# Reshaping a nanobody against thioredoxin-like protein 4A

The starting design was a 123-residue nanobody that sat against thioredoxin-like protein 4A using all three of its binding loops, the CDRs.

Target sequence: MSGCKKYLISAFIHLLTVIRFGHDWDPTCMKMDEVLYNIAEKVKNFAVIYLVDITEVPDFNKMYELYDPCTCMFFFRNKHIMIDLGTGNNNKINWALEDKQEMIDIVETVYRGARKGRGLVVSPKDYSTKYRY

Starting nanobody: EVQLVESGGGLVQPGRSLTLSCAASGFTRDFNIMGWYRQAPGKQRELVAAIITDGTGYADSVKGRFTISRDNAKNSIYLQMNSLRPEDTALYYCAIHRPRSVLNRGEKGSTYWGQGTQVTVSS

Structure prediction before any mutation:
């Protein structure tokens, strides 16, 4: 097995990083995490999904305004990638998005836009009302 | 297995600059959250600066004077410290947090610390 540094750099360059900030025990995070868990294999060719506890790693709480129970953010090639969801907050998803296909579509859209060098992409769906059944 | 080695500390006069380096060896997998912390004698360790990819954050006391940066090819982070003051005197630690994958929800993330490098700002 050749050097881990080279291998990890290649994976990092080619994949979108999705981070859920919050707590495993938070009910909003539990809903989001179930969706993220169920899509992880489907998006593995273009994304990796991580969970970060905001008490154990408080470093970014003020910087990214991680004051909601659950926050999902996107990163690609050393950049935070913004997404226009229609909510007025382009930095993050700060609610439990419960639809698996909607989350897949968002992740894929952010990945494709980030690969083209965009720092802001437009969501495939408008969330200005947050939820719809 | 992951080792962090800080360097670049020393004794400097107020108003001068210093660059701290932190080299990670052993293993870097996927994504890491990196930062600098400091601890003065008798005080609690405090966050100085943190970096997640291109996002950076700073303690209010160092904002505008300190800059964190990362070289992914060297698996290293740096802290450029300008306009140093006596109150910046502390033992400075590098830290790396490796978050866990959603596929491994039962595991906890890991935080690795260096041994620290002393910065003393004095006339």
């Amino acid at each position: 097995m050749s050097g881990c540094k080279k291998y990890l750099i290649s994976a990092f360059i080619h994949l979108l990083t999705v981070i859920r900030f919050g707590h495993d025990w938070d009910p909003t995070c539990m809903k989001m995490d179930e969706v993220l868990y169920n899509i992880a294999e489907k998006v593995k060719n273009f994304a990796v999904i991580y969970l970060v506890d905001i008490t154990e790693v408080p470093d970014f709480n003020k910087m990214y305004e991680l004051y909601d129970p659950c926050t999902c953010m996107f990163f690609f090639r050393n950049k935070h990638i913004m997404i226009d969801l229609g909510t007025g907050n382009n930095n993050k998803i700060n609610w439990a998005l419960e639809d698996k296909q909607e989350m897949i579509d968002i992740v894929e859209t952010v990945y494709r836009g980030a690969r083209k060098g965009r720092g802001l992409v437009v969501s495939p769906k408008d969330y200005s009302t947050k939820y719809r059944y | 297995e992951v080792q962090l080695v800080e360097s670049g500390g020393g004794l400097v006069q107020p108003g001068r600059s210093l660059t701290l380096s932190c080299a990670a060896s052993g293993f870097t997998r996927d994504f890491n959250i990196m930062g600098w912390y400091r601890q003065a004698p008798g005080k609690q360790r405090e966050l100085v600066a943190a970096i997640i990819t291109d996002g950076t954050g700073y303690a209010d006391s160092v904002k505008g004077r300190f800059t964190i940066s990362r070289d992914n090819a060297k698996n290293s982070i740096y802290l450029q410290m300008n306009s140093l003051r006596p109150e910046d005197t502390a033992l400075y630690y590098c830290a790396i947090h490796r978050p866990r994958s959603v596929l491994n929800r039962g595991e906890k993330g890991s935080t690795y610390w260096g041994q620290g490098t002393q910065v003393t700002v004095s006339s």

Every structure and every effect on binding described here was computed, not measured in an experiment. Residues are numbered sequentially along each chain, without an antibody numbering scheme.

In CDR1, F31 lay on the target's strand residues T17, I19 and Y50. In CDR2, I52 nestled among the target's aromatic F60, Y64 and F75, while D54 held the target loop from N78 to H80. CDR3 made backbone hydrogen bonds to target I49 and L51, and its R100 and R105 formed salt bridges with target D24 and E34, respectively.

## R100Y/R105T

For the R100Y/R105T variant, predicted affinity fell far below that of the starting design. Both CDR3 arginines had paired with acidic target residues, which neither tyrosine nor threonine can do by charge. Losing those salt bridges was a plausible cause, but the variant could not be placed reliably on the target, so its contacts were unknown. The starting sequence remained the working design.

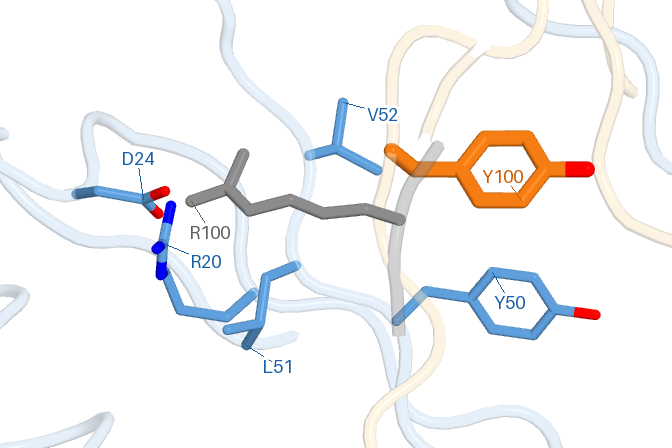
R100Y, with the old side chain in gray, the new one in orange, and target R20, D24, Y50, L51 and V52 in blue. The close-ups each come from a single predicted structure, whose polar contacts are dashed; the text follows the consensus of the predictions, so the two can differ.

## G55I/V102L

Per the model, G55I/V102L probably boosted affinity. In CDR2, G55 had only grazed target Y64, whereas isoleucine rested against Y64 and H80 and made a backbone hydrogen bond to Y64. In CDR3, L102 kept valine's contacts with target L36, Y37, I49 and L51.

The added hydrophobic surface may have outweighed the loss of CDR1 contacts with target L8 and Y50, though neither mutation was tested alone. This became the working design.

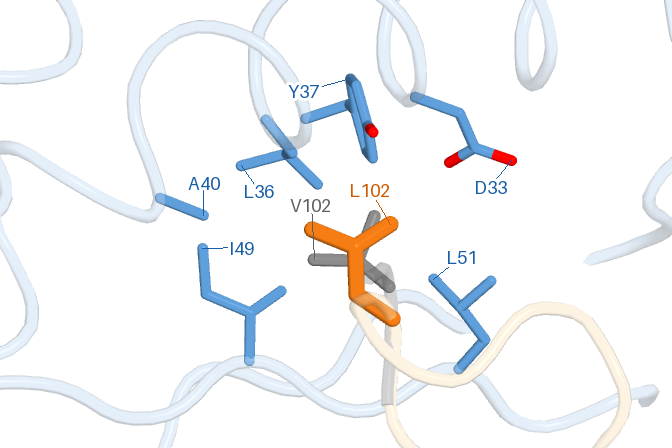
V102L among target L36, Y37, I49 and L51.

## R29S

Predicted binding after R29S was about the same. Neither arginine nor serine at this CDR1 position made lasting contact with the target, which probably explained why removing a charge mattered so little. The mutation was not kept.

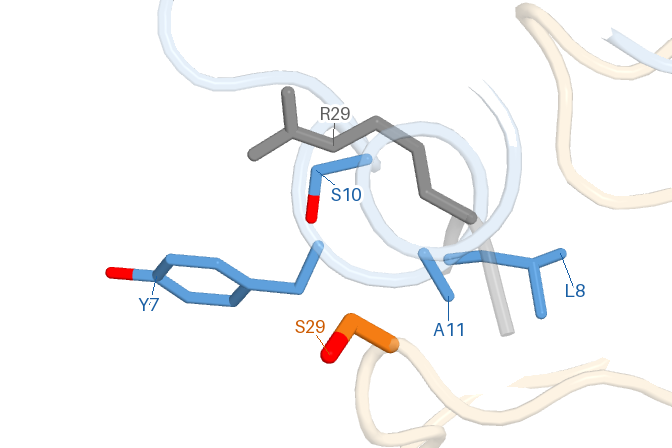
R29S near target Y7, L8, S10 and A11, with the old binder laid onto the new pose.

## A50V/I51T/T56W

The A50V/I51T/T56W variant showed a large predicted loss of affinity. In CDR2, A50 had sat against target F60 and Y64, with a backbone hydrogen bond to Y64. Valine met D59 and F60 instead, and the nanobody shifted. Binder positions 51 and 56 only skimmed the target before and after.

A branched side chain may have been too bulky at position 50, although the other mutations could have contributed. All three were dropped.

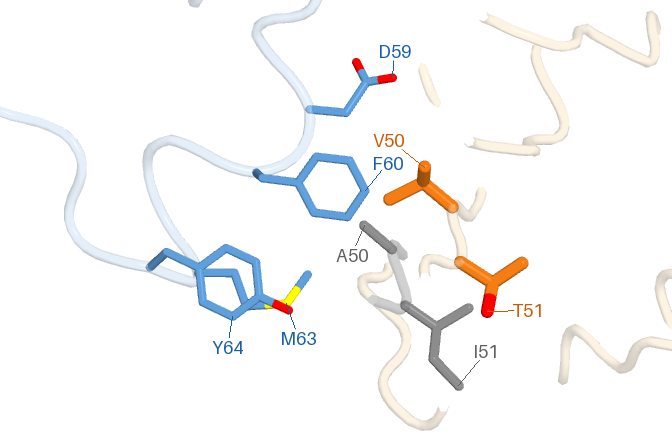
A50V and I51T beside target D59, F60, M63 and Y64.

## I33E

With I33E, the binder's modelled hold on the target loosened. This CDR1 isoleucine had touched target F21, V52 and F60, and glutamate retained only F60. Binder A50 also lost its contacts with target Y64. A carboxylate is costly to pull out of water, and this hydrophobic patch probably offered little in return. I33 stayed.

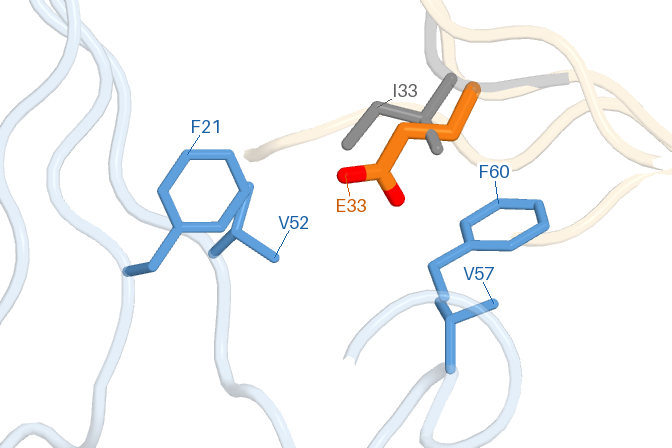
I33E facing target F21, V52, V57 and F60.

## D54Y/A59V/P99V

For D54Y/A59V/P99V, computed affinity fell steeply relative to the working design. D54 in CDR2 had lain against target K79 and hydrogen-bonded to the backbone of H80. Tyrosine traded these for contact with N78, and the binder moved. Binder position 59 remained marginal, while V99 in CDR3 kept proline's contacts with target Y50 and V52.

The lost aspartate was the clearest suspect, though removing proline could also have made CDR3 floppier. The design was set aside.

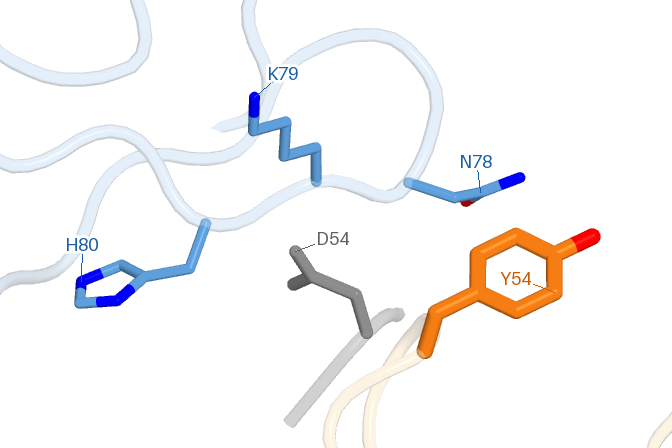
D54Y beside target N78, K79 and H80.

## Y58I/H97M/G109Y

According to the model, Y58I/H97M/G109Y probably left affinity about where it was. In CDR3, Y109 spread over target L51, V52, D53 and E56 and hydrogen-bonded to the D53 backbone, where glycine had hardly reached E56. M97 exchanged histidine's contact with target V57 for V52, and CDR2 position 58 stayed peripheral.

The contacts did not explain why a broader footprint brought no benefit. The working design was unchanged.

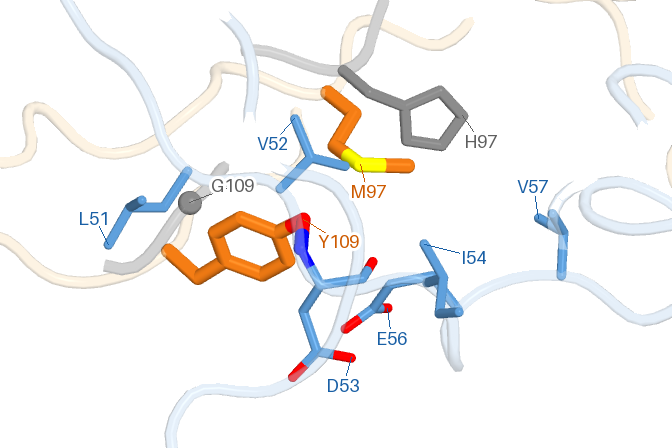
G109Y and H97M with target L51, V52, D53, E56 and V57.

## Y58W/L103I

Binding after Y58W/L103I was predicted to be weaker. L103 in CDR3 had leaned on the target's helix at Y37 and A40, but isoleucine only brushed A40. Tryptophan at binder position 58, like tyrosine, scarcely met target M63. Isoleucine branches closer to the backbone than leucine and may have fitted the helix less well, though its effect was not isolated. Neither mutation was retained.

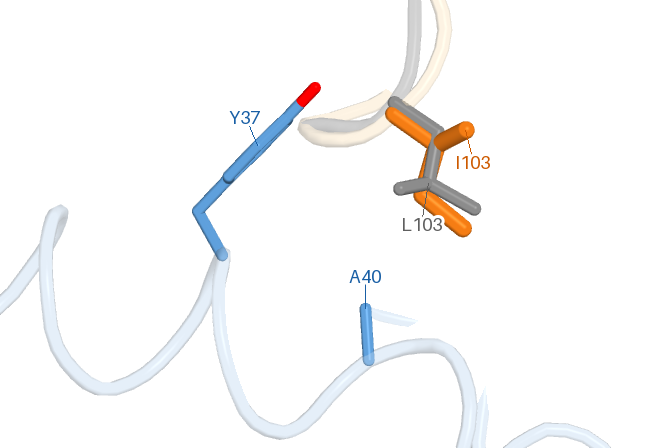
L103I next to target Y37 and A40.

## I51F/D54H

The I51F/D54H variant brought a large loss in computed affinity. Histidine gave up D54's contact with target K79 and its hydrogen bond to the H80 backbone, merely grazing R77 and N78. Binder position 51 went from slight contact with target Y64 to none that persisted.

This again suggested that the target loop suited a short hydrogen-bond acceptor, although the bulky F51 might also have distorted CDR2. Both mutations were discarded.

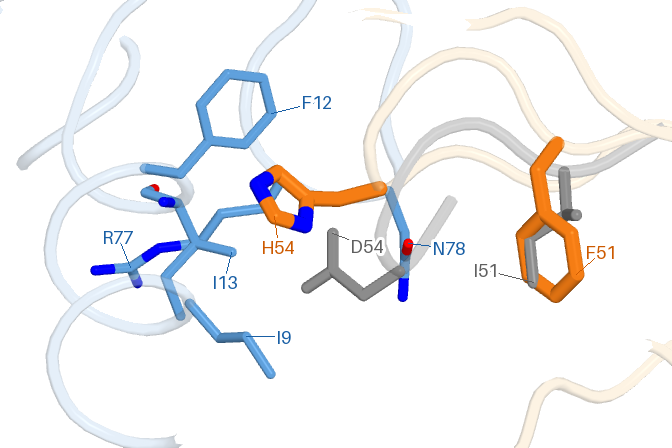
D54H and I51F with target I9, F12, I13, R77 and N78, the old binder laid onto the new pose.

## T53G/I55L/H97F

With T53G/I55L/H97F, the binder's predicted grip tightened. In CDR2, glycine surrendered most of threonine's contact with target F75, N78 and K79, along with a hydrogen bond to the H80 backbone. L55 kept isoleucine's interactions and added target F75. In CDR3, F97 lay against target V52 and E56, where histidine had touched V57.

Glycine may have let the loop settle around leucine, and phenylalanine offered a more hydrophobic ring, but their contributions could not be separated. All three entered the working design.

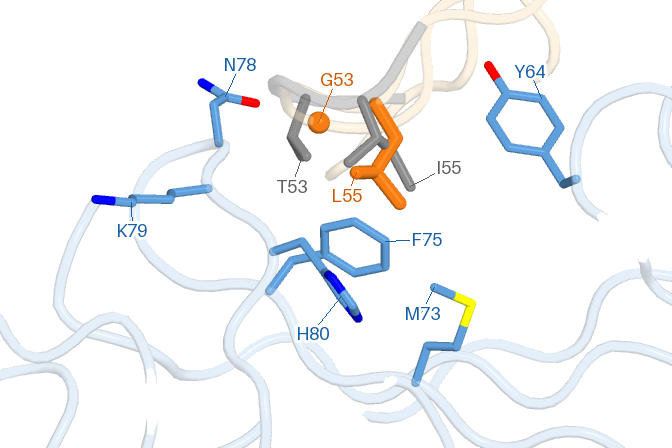
I55L and T53G near target Y64, F75, N78, K79 and H80.

## G57K

For the G57K variant, predicted affinity rose above that of the working design. The CDR2 glycine had made a backbone hydrogen bond to target Y64, whereas lysine lay along the helix residues M63 and Y64. Binder I51 gained a backbone hydrogen bond to Y64, and the binder's framework Y37 engaged target P58, although L55 and F31 each lost some contact.

No salt bridge appeared, so the benefit may have come from lysine's long hydrocarbon stem and the adjustments around it. G57K was carried forward.

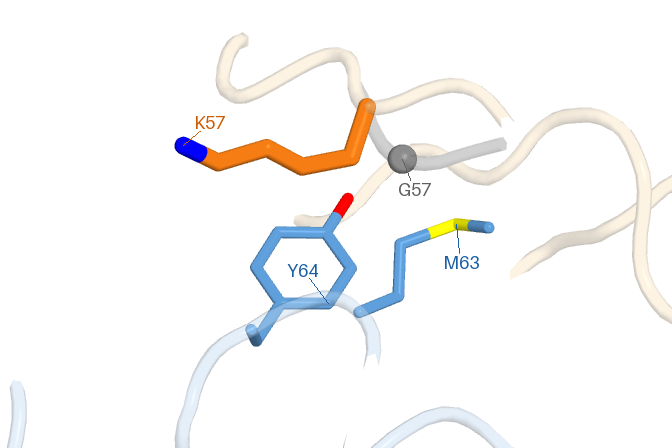
G57K alongside target M63 and Y64.

## G109S

Per the model, G109S probably did not alter affinity appreciably. Serine turned a glancing CDR3 contact with target E56 into a hydrogen bond. Such a bond may simply replace those both partners would otherwise make with water. The working design kept glycine.

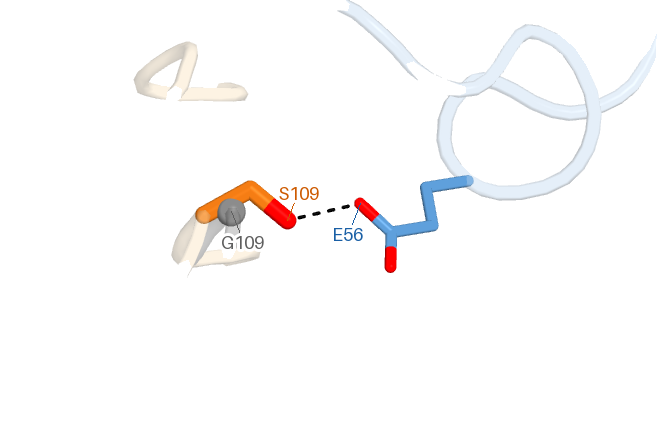
G109S beside target E56.

## F31L/A50M/L102M

Modelled binding after F31L/A50M/L102M was weaker. L31 in CDR1 retained target T17, I19 and F75. Both methionines kept their predecessors' partners, with M50 adding target V57 and M102 adding target D33. Elsewhere, however, binder L47 and I52 lost target F60, and I51 lost its backbone hydrogen bond to target Y64.

One reading was that a larger residue at position 50 displaced its neighbors, though any of the three could have been responsible. None was kept.

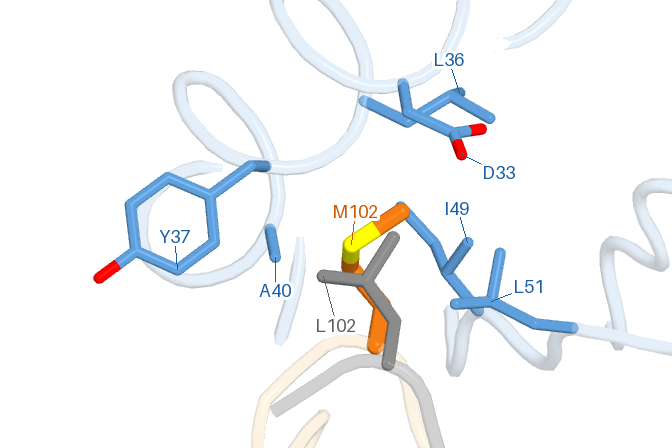
L102M surrounded by target D33, L36, Y37, I49 and L51.

## I33A/R100Y/L102F

The I33A/R100Y/L102F variant gave a predicted loss of affinity. A33 still touched target F60 but no longer reached V52. Y100 replaced the salt bridge to target D24 with a hydrogen bond, while binder R105 took over the charge pairing. F102 occupied leucine's site but lost the backbone hydrogen bond to target I49.

Each mutation gave something up, so the cost may have been shared. The working design stood.

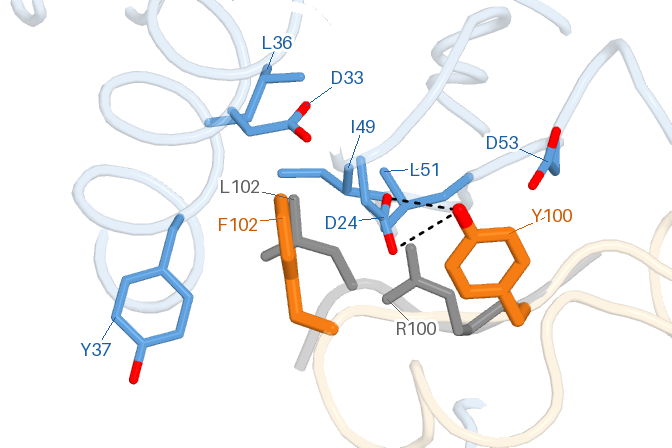
L102F and R100Y with target D24, L36, Y37, I49 and L51.

## M34E/K57P

With M34E/K57P, the binder's computed hold slackened. Position 34 in CDR1 hardly met target F60 in either form, and P57 touched target M63 and Y64 as lysine had. Framework R70 lost contact with target N78, but the direct contacts explained little.

Position 34 usually points into a nanobody's core, where a charge would be unwelcome, and proline may have strained CDR2. Both were left behind.

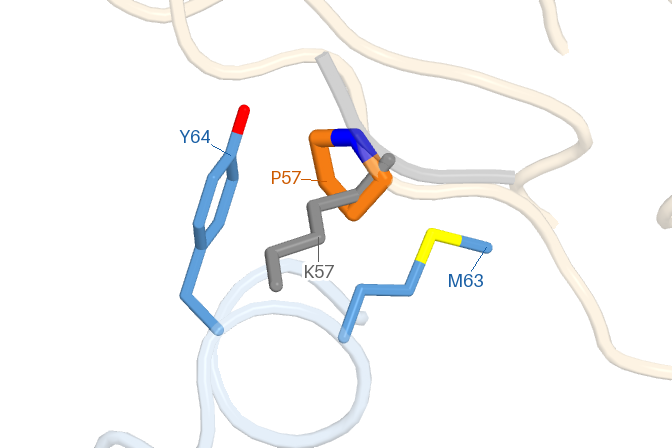
K57P against target M63 and Y64.

## I52R/F97S

For I52R/F97S, expected affinity dropped far below that of the working design. I52 had sat among target F21, F60, Y64 and F75, and F97 by then covered target E56, V57, P58 and F60. No dependable bound structure emerged for the variant. Putting a charge into an aromatic cluster while swapping a large ring for a small polar group probably undermined hydrophobic packing. Neither mutation was adopted.

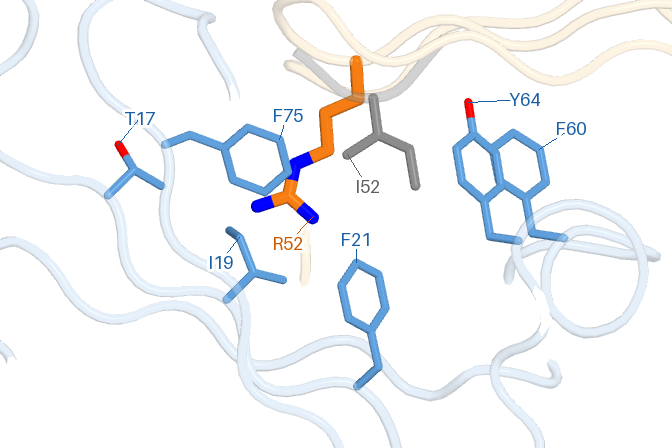
I52R near target F21, F60, Y64 and F75, with the variant laid onto the earlier design's pose.

## M34Y/I52Y

The model indicated that M34Y/I52Y probably lowered affinity by a wide margin. Y52 kept target F21, Y64 and F75 and added M73, but lost F60 and the backbone hydrogen bond to Y64. Y34 lacked even methionine's faint contact with the target.

The cluster may have suited compact isoleucine better than a long ring with a polar tip, or Y34 may have disturbed the nanobody's core. The working design stayed as it was.

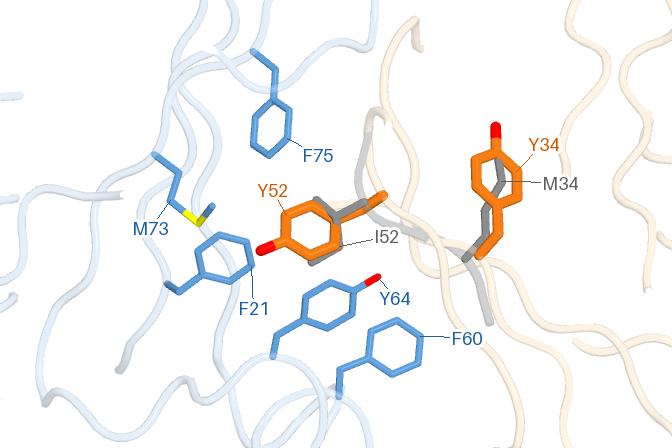
I52Y and M34Y with target F21, F60, Y64, M73 and F75.

## A50W/L55N/L102M

Predicted binding after A50W/L55N/L102M was much weaker. W50 gained a hydrogen bond to target D59 but lost Y64, while N55 left target F75 and H80 to lie on M63 and Y64. M102 again kept leucine's contacts and added target D33. The nanobody shifted, and its framework Y37 came away from target P58.

Crowding at position 50 and lost hydrophobic contact at 55 were both plausible causes. These mutations were not kept.

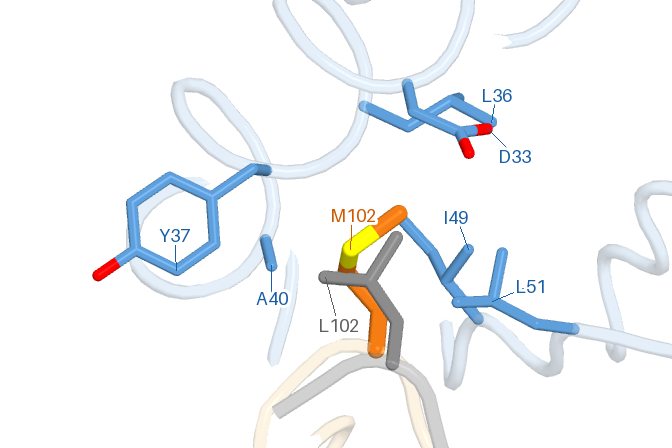
L102M among target D33, L36, Y37, A40, I49 and L51.

## The final design: T53G/G55L/G57K/H97F/V102L

The best design was the one established by G57K, and it was predicted to bind far more strongly than the start, with a confidently modelled interface. It carried T53G, G55L (by way of isoleucine) and G57K in CDR2, plus H97F and V102L in CDR3.

Final nanobody: EVQLVESGGGLVQPGRSLTLSCAASGFTRDFNIMGWYRQAPGKQRELVAAIIGDLTKYADSVKGRFTISRDNAKNSIYLQMNSLRPEDTALYYCAIFRPRSLLNRGEKGSTYWGQGTQVTVSS

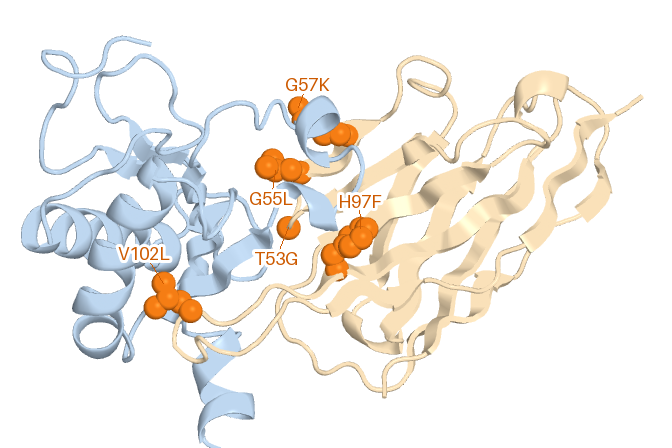
The whole final complex, with the target in pale blue, the binder in pale orange and the side chains that differ from the start as orange spheres.

## What this target wants from a binder

The predictions favored close hydrophobic packing around target F21, F60, Y64 and F75. On the binder, that meant isoleucine at 33 and 52, a small alanine at 50, leucine at 55 alongside glycine at 53, and phenylalanine at 31 and 97. Lysine at 57, lying along target M63 and Y64, was the only gain traced to a single mutation. At a second patch, leucines at binder positions 102 and 103 suited the target helix around L36 to A40.

The favored designs also kept their polar anchors: binder D54 against the target's N78 to H80 loop, binder R100 paired with target D24, and backbone hydrogen bonds to target I49, L51 and Y64.

The predictions disfavored designs with a charge at binder position 33 or 52, extra bulk at 50, a ring at 52 or 54, or a replacement for M34 or R100, although most of that evidence came from combined mutations. Extra contacts from position 109 brought no predicted gain, so preserving the fit at the center appeared to matter more than extending the edge.